# Refining a minibinder against a Pseudonocardia Aha1-like protein

The target is an Activator of Hsp90 ATPase homologue 1/2-like C-terminal domain-containing protein from Pseudonocardia, possibly shown as a single domain.

Target sequence: MSVVSVEKDASARTLTITAEFDAPAERVWRLWAEPRTLERWWFPPGVTATVHEHDLVVGGRVTYDCATPDGPRSGSWAVSHVDEPRRVEFTMSDPGVPSTSVCITVADRPGGTRVTILVRFAGGDDMELLLSLGFDRGLSAAVAQGDDLLAAES

Starting minibinder, 87 residues: SAAERRRAARREVIRMFRRIPDGEEPPEAAPERVRGYLPFIDPEDREALIEALRERLDVLQRLPFRPPGAPELREAARDILRILEEA

The predicted pose of the binder on its target:
């Protein structure tokens, strides 16, 4: 099982997803750190993503293009903090979508790894809009895809 | 003010669609409610609702995470737009 909780805090403007994996932290870290792996899970089913730039360092960028049933999309991360294999922070910016701040924390647990994905929204209206469109459910579904990859690549 | 009207329309659109992604109501329910509400909407509120719906559709099409129920949301939003624009 992967997602163990989904917590929303309107006053802090945060969405927190906690997930547990059976893999060690270094393998879980590769979900974000390897661009060919990131392409396979971070994006929903039916989306074909290509990651172009992938620099997980402070001031680095991750850029991608997606082919979707509704046409092409693009987006980027602006990386603001990295402590491999424990933490990465970035601002996620897709044209026409409110930007979000994302903090990934990777911690050991008995038998595997606990990951916290903390999303912070710039405003309450942005949070309400994105959650009303199912942002939380989409992110949870992506985490399940990542868990499947880790199980297959053991 | 125009800004207040836009914020109110955005909130109304969010309320219309909150339950569809959860499977708590069918996608045709919101268009049906709008059809009943339509005679009581003044033109400026109608325009604000159209703008808010177009914004929501644009964001939905561009989300990096496509949620369950996205096709149903898109269909409901397009139906409501048709209703509002034909008035």
């Amino acid at each position: 099982m992967s997602v163990v909780s989904v917590e929303k805090d309107a006053s802090a403007r945060t969405l927190t997803i906690t997930a547990e994996f059976d893999a060690p932290a270094e393998r879980v870290w590769r979900l974000w750190a390897e661009p060919r792996t990131l392409e396979r899970w971070w994006f929903p089913p039916g989306v074909t993503a290509t990651v172009h730039e992938h620099d997980l360092v402070v001031g680095g960028r991750v850029t991608y293009d997606c082919a979707t049933p509704d046409g092409p999309r693009s987006g980027s991360w602006a990386v603001s903090h990295v402590d491999e294999p424990r933490r990465v922070e970035f601002t996620m910016s897709d044209p026409g979508v409110p930007s979000t701040s994302v903090c990934i924390t990777v911690a050991d647990r008995p038998g595997g790894t606990r990951v916290t994905i903390l999303v912070r929204f710039a405003g309450g209206d942005d949070m309400e809009l994105l959650l009303s469109l199912g942002f939380d459910r989409g992110l949870s579904a992506a985490v399940a895809q990542g868990d499947d990859l880790l199980a297959a690549e053991s | 003010s125009a800004a207040e009207r836009r914020r109110a329309a955005r909130r109304e659109v969010i309320r219309m669609f909150r339950r569809i992604p959860d499977g708590e109501e069918p996608p045709e329910a919101a268009p049906e409610r709008v059809r009943g509400y339509l005679p009581f909407i003044d033109p400026e509120d109608r325009e604000a609702l159209i703008e808010a719906l177009r914004e929501r559709l644009d964001v939905l099409q561009r989300l990096p995470f496509r949620p369950p129920g996205a096709p149903e949301l898109r269909e409901a939003a397009r139906d409501i737009l048709r209703i509002l624009e034909e008035a």

The site centres on a helical stretch of the target from E128 to L139, which mixes nonpolar side chains such as L129, L133 and F135 with polar ones such as S132 and R137. Nearby strands and loops contribute W42, D70, R73 and M92. The binder meets this surface with helices 1 and 3, the loop from position 63 to 68, and the beginning of helix 4.

All structures and outcomes here are computed from models of the interface, and none is measured. Each design is made from the running best and compared with it.

## V59A

Shortening binder V59 in helix 3 to alanine gives a design that ranks worse. Valine packs against target L133, whereas the alanine variant cannot be placed on the target with confidence. Losing nonpolar bulk beside L133 is a plausible cause, though the new contacts are unknown. The starting design remains the running best.

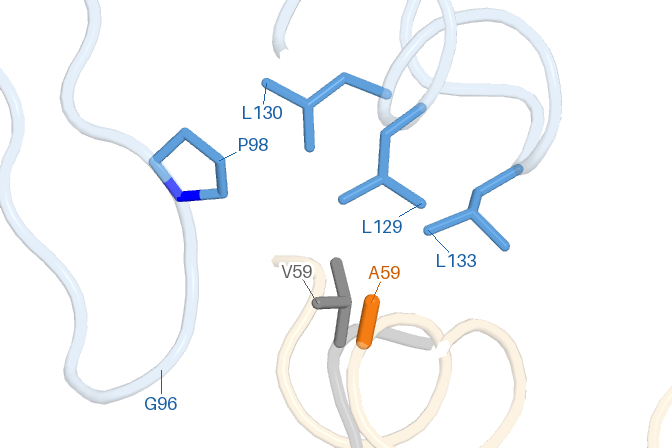
V59A near target L129, L130 and L133, with the old side chain gray, the new one orange and target residues blue. Dashes in these pictures mark polar contacts in a single prediction; only those that persist from model to model count as bonds in the text.

## R7K

With R7K in helix 1, predicted binding is about the same. Neither arginine nor lysine holds a steady contact with the target, and the positive charge is retained. The mutation is not kept.

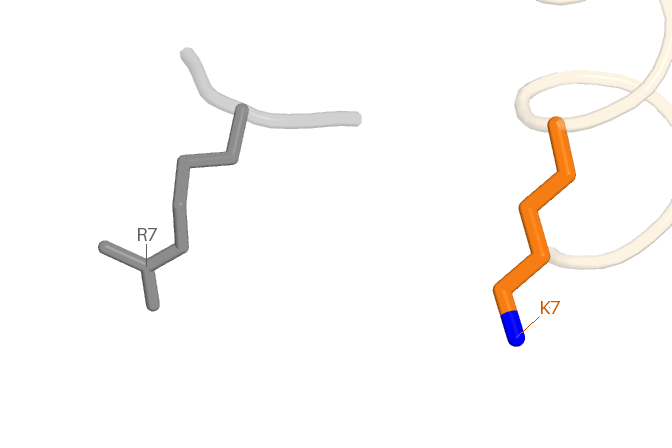
R7K, with the old binder laid onto the new pose and no target residue close enough to draw.

## Q61N

Q61N, in helix 3, leaves the ranking essentially unchanged. Both residues hydrogen-bond to target R73 through the backbone, a contact that need not depend on side-chain length. Glutamine stays.

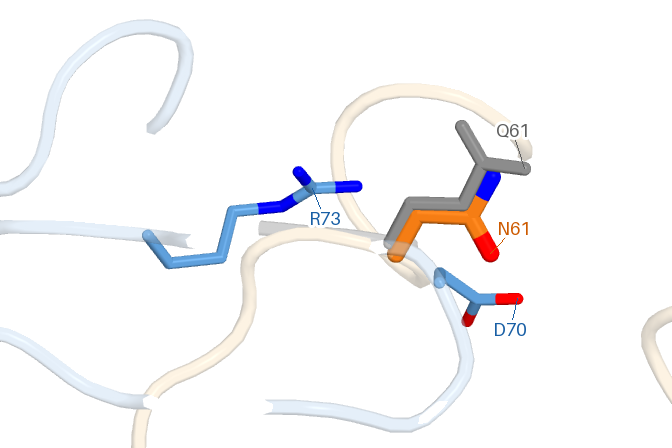
Q61N beside target D70 and R73.

## Q61W

Tryptophan at the same position also ranks about level. It packs against target D70 instead of bonding to R73, and the salt bridge from binder R66 to D70 disappears. Either the changes offset each other or these contacts matter little. The running best is unchanged.

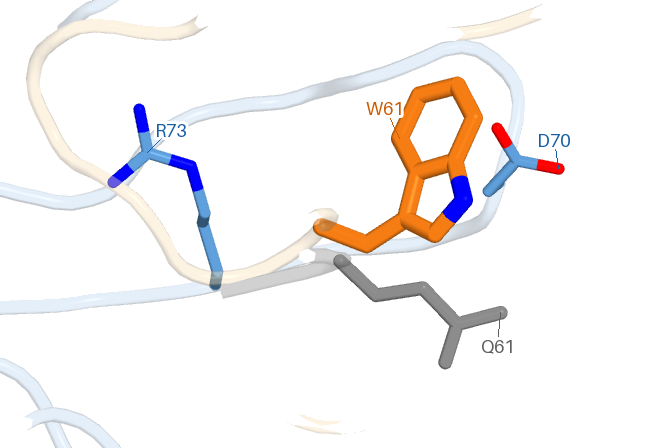
Q61W with target D70 and R73.

## R56K

Predicted binding holds steady with R56K in helix 3. Arginine packs on target L129 and L133 and hydrogen-bonds to S132. Lysine gives up L129 but keeps the other contacts, probably because it too has a nonpolar stem and a charged tip that donates hydrogen bonds. It is tolerated but not adopted.

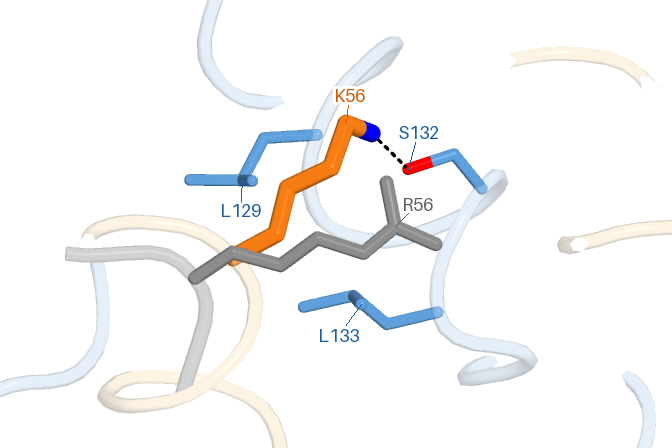
R56K alongside target L129, S132 and L133.

## R11H

R11H in helix 1 makes no clear difference to the ranking. Neither side chain engages the target steadily. Elsewhere, binder F17 comes to rest against target S132, without evident benefit, and arginine is retained.

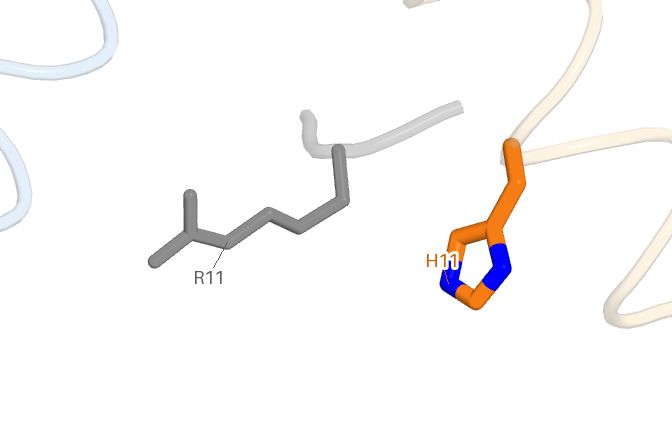
R11H, with the old binder overlaid on the new pose and no target residue near enough to show.

## Q61L

The Q61L design ranks about the same as the running best. Like tryptophan, leucine trades the backbone bond to target R73 for packing on D70, and binder R66 again loses its salt bridge. The mutation is set aside.

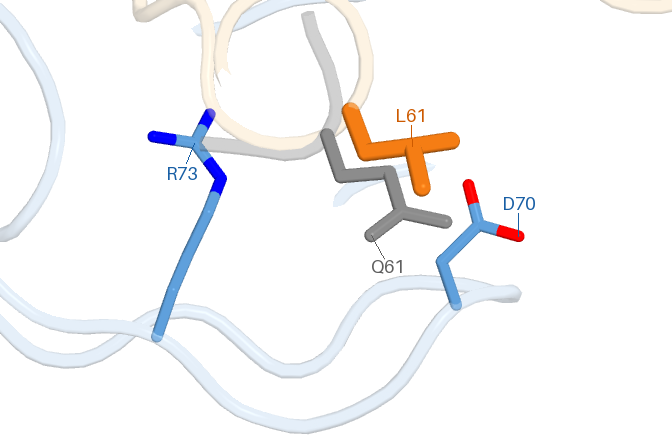
Q61L next to target D70 and R73.

## Q61F

Q61F has little effect on predicted binding. Phenylalanine preserves the backbone hydrogen bond to target R73, and its ring finds no steady partner. Position 61 seems indifferent to both size and polarity, and glutamine remains.

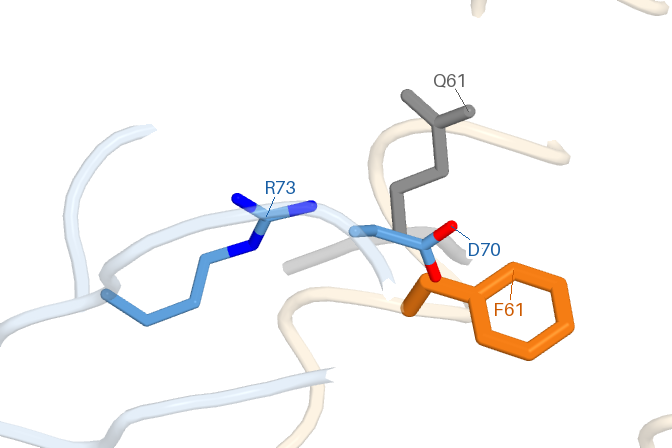
Q61F near target D70 and R73.

## P21V

Predicted binding is stronger with P21V in helix 1. Proline only grazes target R137, while valine packs against it and forms a backbone hydrogen bond with it. Binder R18 also gains contact with target S132, and binder V59 with target L129.

Proline's ring constrains the main chain, so replacing it may let this end of the helix settle closer to the target. This design becomes the running best.

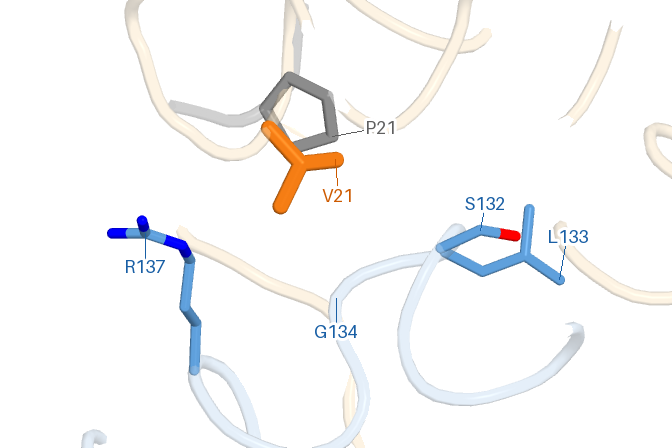
P21V with target S132, L133, G134 and R137.

## F65H

With F65H in the binder's loop, the design ranks far better. Phenylalanine lies among target W42, M92, F135, G138, L139 and A142. Histidine keeps W42, M92, F135 and L139, exchanges the others for F43 and P44, and hydrogen-bonds to the backbone of W42.

A pocket lined with nonpolar side chains can still expose polar backbone groups. Histidine probably suits this one because its flat ring can both pack and hydrogen-bond. Binder R18 may contribute too: it now bonds to the backbone of target L131 and forms a salt bridge with D136, although it also approaches the like-charged R137. F65H is carried forward.

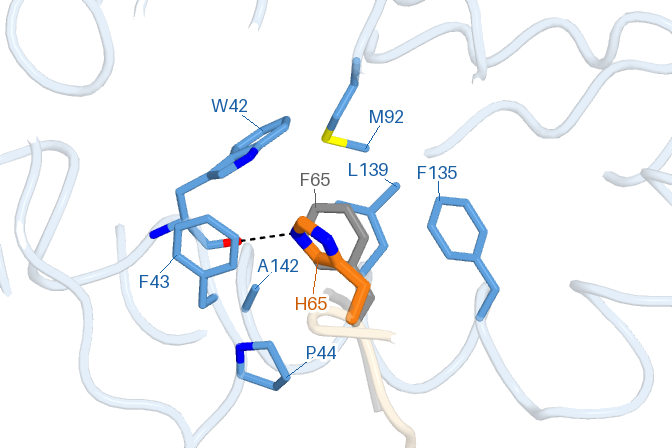
F65H among target W42, F43, P44, M92, F135, L139 and A142.

## V21T

Replacing binder V21 with threonine makes predicted binding weaker. Valine, which now packs on target G134 and R137, has nearly the same shape, but threonine carries a hydroxyl in place of a methyl group. It keeps the G134 contact, no longer packs on R137, and hydrogen-bonds to R137 and S132 through backbone groups.

Meanwhile binder R56 loses its bond to target S132 and its packing on L133. These losses apparently outweigh both the new bonds and the easing of the like-charge contact between binder R18 and target R137. Valine stays.

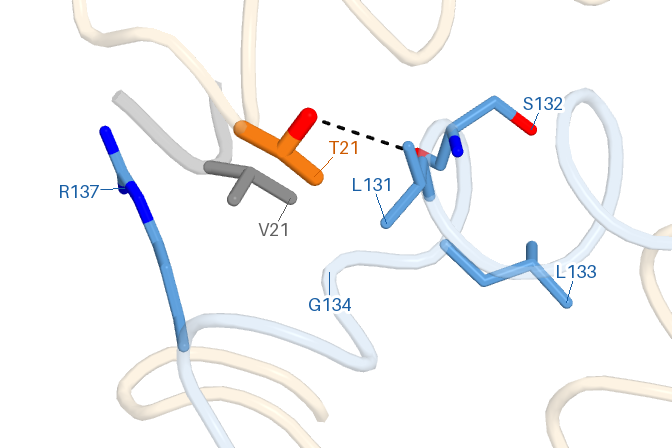
V21T beside target L131, S132, L133, G134 and R137.

## R62K, L63M, R66I and E86G

Together, R62K, L63M, R66I and E86G rank better. At the end of helix 3, K62 lies against target G96 as arginine does. In the loop, L63 touches only target L133, whereas the longer, flexible methionine also reaches V97 and F135 and makes a backbone hydrogen bond to R73.

I66 preserves arginine's packing on target V47 and T68, giving up a salt bridge with D70 but also removing a positive charge near R73. Position 86 in helix 4 has no steady target contact either way. Elsewhere, binder E55 gains packing on target L129 and binder L60 a backbone bond to target R73, while binder R18 stops packing on target S132.

Fuller nonpolar packing and less repulsion are reasonable explanations, but no mutation can be credited individually. All four enter the running best.

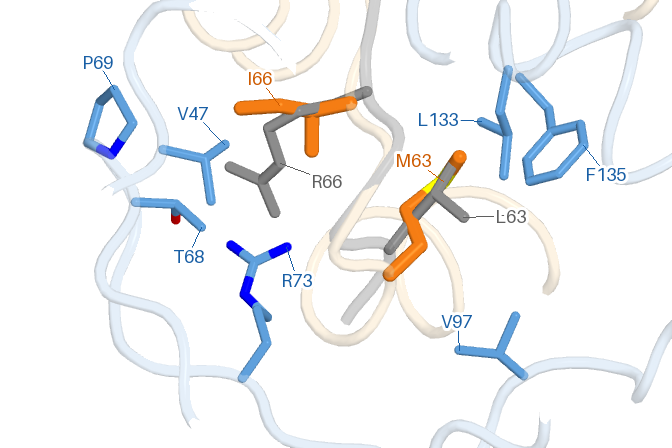
R66I and L63M with target V47, T68, P69, R73, V97, L133 and F135.

## Q61D

Q61D leaves predicted binding much as it was. Aspartate keeps the backbone bond to target R73 but forms no salt bridge with it, despite the opposite charges. The bridge from binder R74 to target D70 is lost at no clear cost. The mutation is not kept.

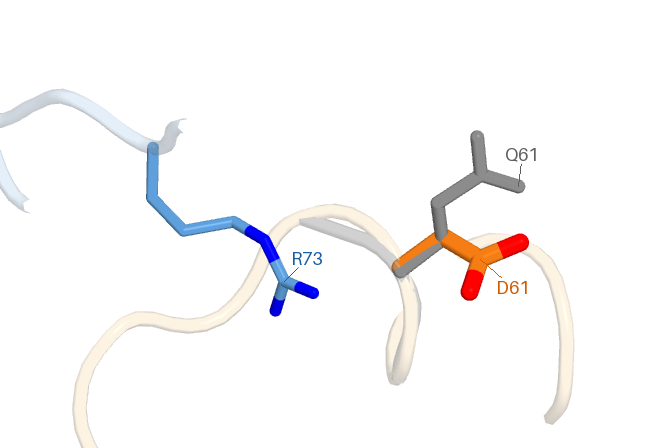
Q61D next to target R73.

## R56E

Glutamate in place of binder R56 ranks far worse. Arginine's contacts with target L129, S132 and L133 give way to a model with no reliable binding pose. Since lysine was tolerated earlier, the position probably needs length, positive charge or a hydrogen-bond donor, and glutamate falls short on each. Repulsion from target E128 is conceivable but unconfirmed. Arginine is retained.

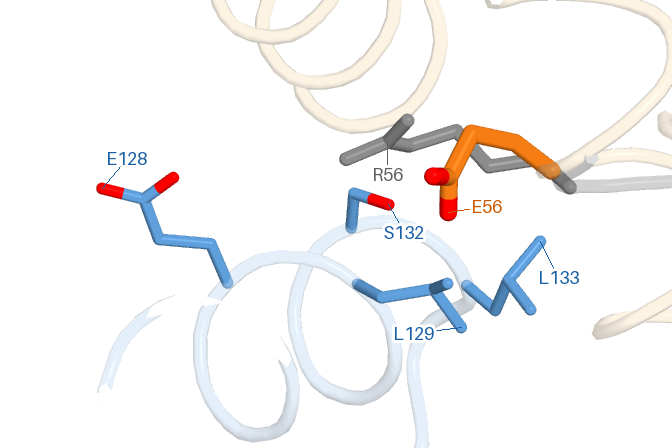
R56E laid onto the earlier design's pose, near target E128, L129, S132 and L133.

## R74Y

The ranking hardly moves with R74Y in helix 4. Arginine packs on target D70 and forms a salt bridge with it, while tyrosine merely brushes it. This again suggests that pairing with D70 adds little. The running best stands.

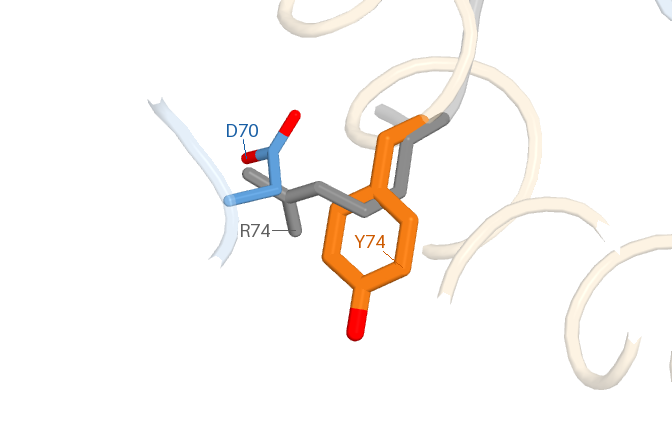
R74Y beside target D70.

## R18K, V21T, L73F and R74L

Predicted binding is far weaker when R18K, V21T, L73F and R74L are combined. In helix 1, R18 bonds to the backbone of target L131 and pairs with D136, despite lying near the positive K8 and R137. Lysine makes no steady contact. T21 only skims target S132 and R137, losing valine's packing on G134 and R137.

In helix 4, binder F73 packs on target L133, which leucine scarcely reaches, and binder L74 touches target D70 without a salt bridge. Binder E55 and P67 lose their packing on target L129 and L133 respectively, and binder R56 its bond to target S132.

V21T was unfavorable alone, and losing arginine's contacts at position 18 may compound it, but this design cannot apportion the loss. None of these mutations is kept.

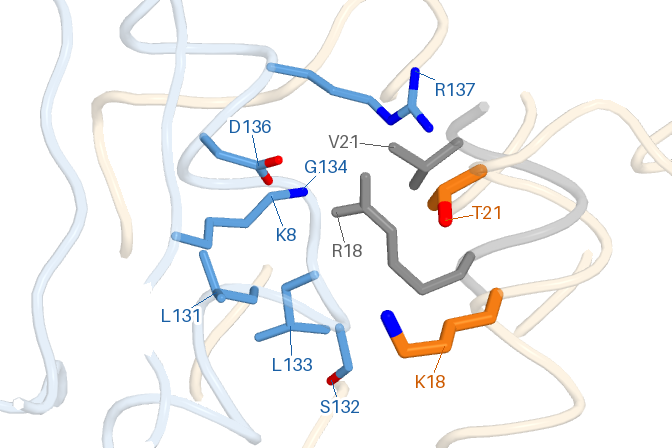
R18K and V21T with target K8, L131, S132, L133, G134, D136 and R137.

## P68G

P68G, in the binder's loop, ranks about the same. Proline packs on target R137, and glycine has no steady contact. Binder P71 also leaves target P69, while binder R10 gains a salt bridge with target D125 and binder V59 reaches target P98. These shifts may balance out, and proline stays.

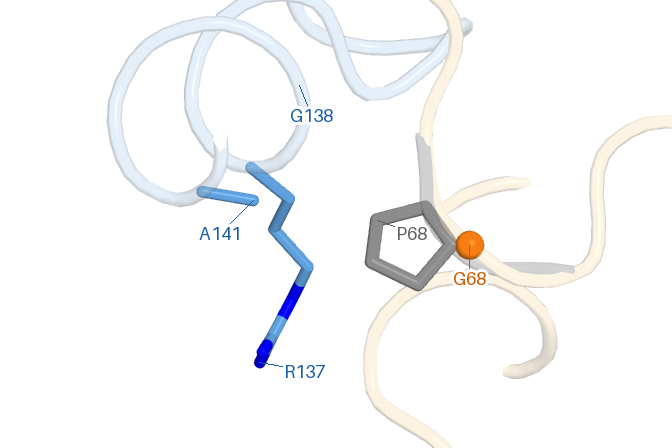
P68G near target R137, G138 and A141.

## The final design

The best design overall carries P21V, R62K, L63M, F65H, R66I and E86G. It ranks far better than the start, and its interface is predicted with confidence.

Final sequence: SAAERRRAARREVIRMFRRIVDGEEPPEAAPERVRGYLPFIDPEDREALIEALRERLDVLQKMPHIPPGAPELREAARDILRILEGA

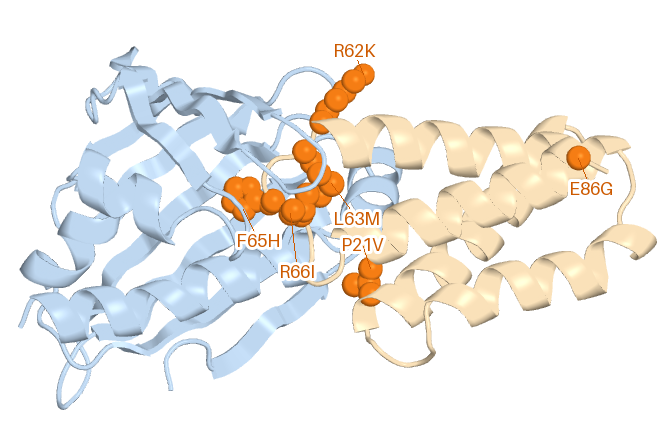
The final complex, with the target pale blue, the binder pale orange and side chains that differ from the start as orange spheres.

## What this target wants from a binder

The predictions favor nonpolar cover for the target's L129–F135 stretch, supplied by binder F17, V59, L60, M63 and P67, with valine preferred to alanine at 59. At binder position 65 they strongly favor histidine over phenylalanine, apparently because it fills the pocket while bonding to the backbone of target W42. At position 21, valine against target G134 and R137 does better than proline or threonine.

Binder position 56, beside target S132 and L133, suits a long, positive side chain, either arginine or lysine. Arginine at 18, paired with target D136, and the M63 and I66 combination are worth retaining, although the evidence for them comes from grouped mutations.

Binder positions 7, 11, 61, 68 and 74 tolerate the substitutions tried, and salt bridges to target D70 appear dispensable. The predictions argue most clearly against glutamate at 56, alanine at 59 and threonine at 21.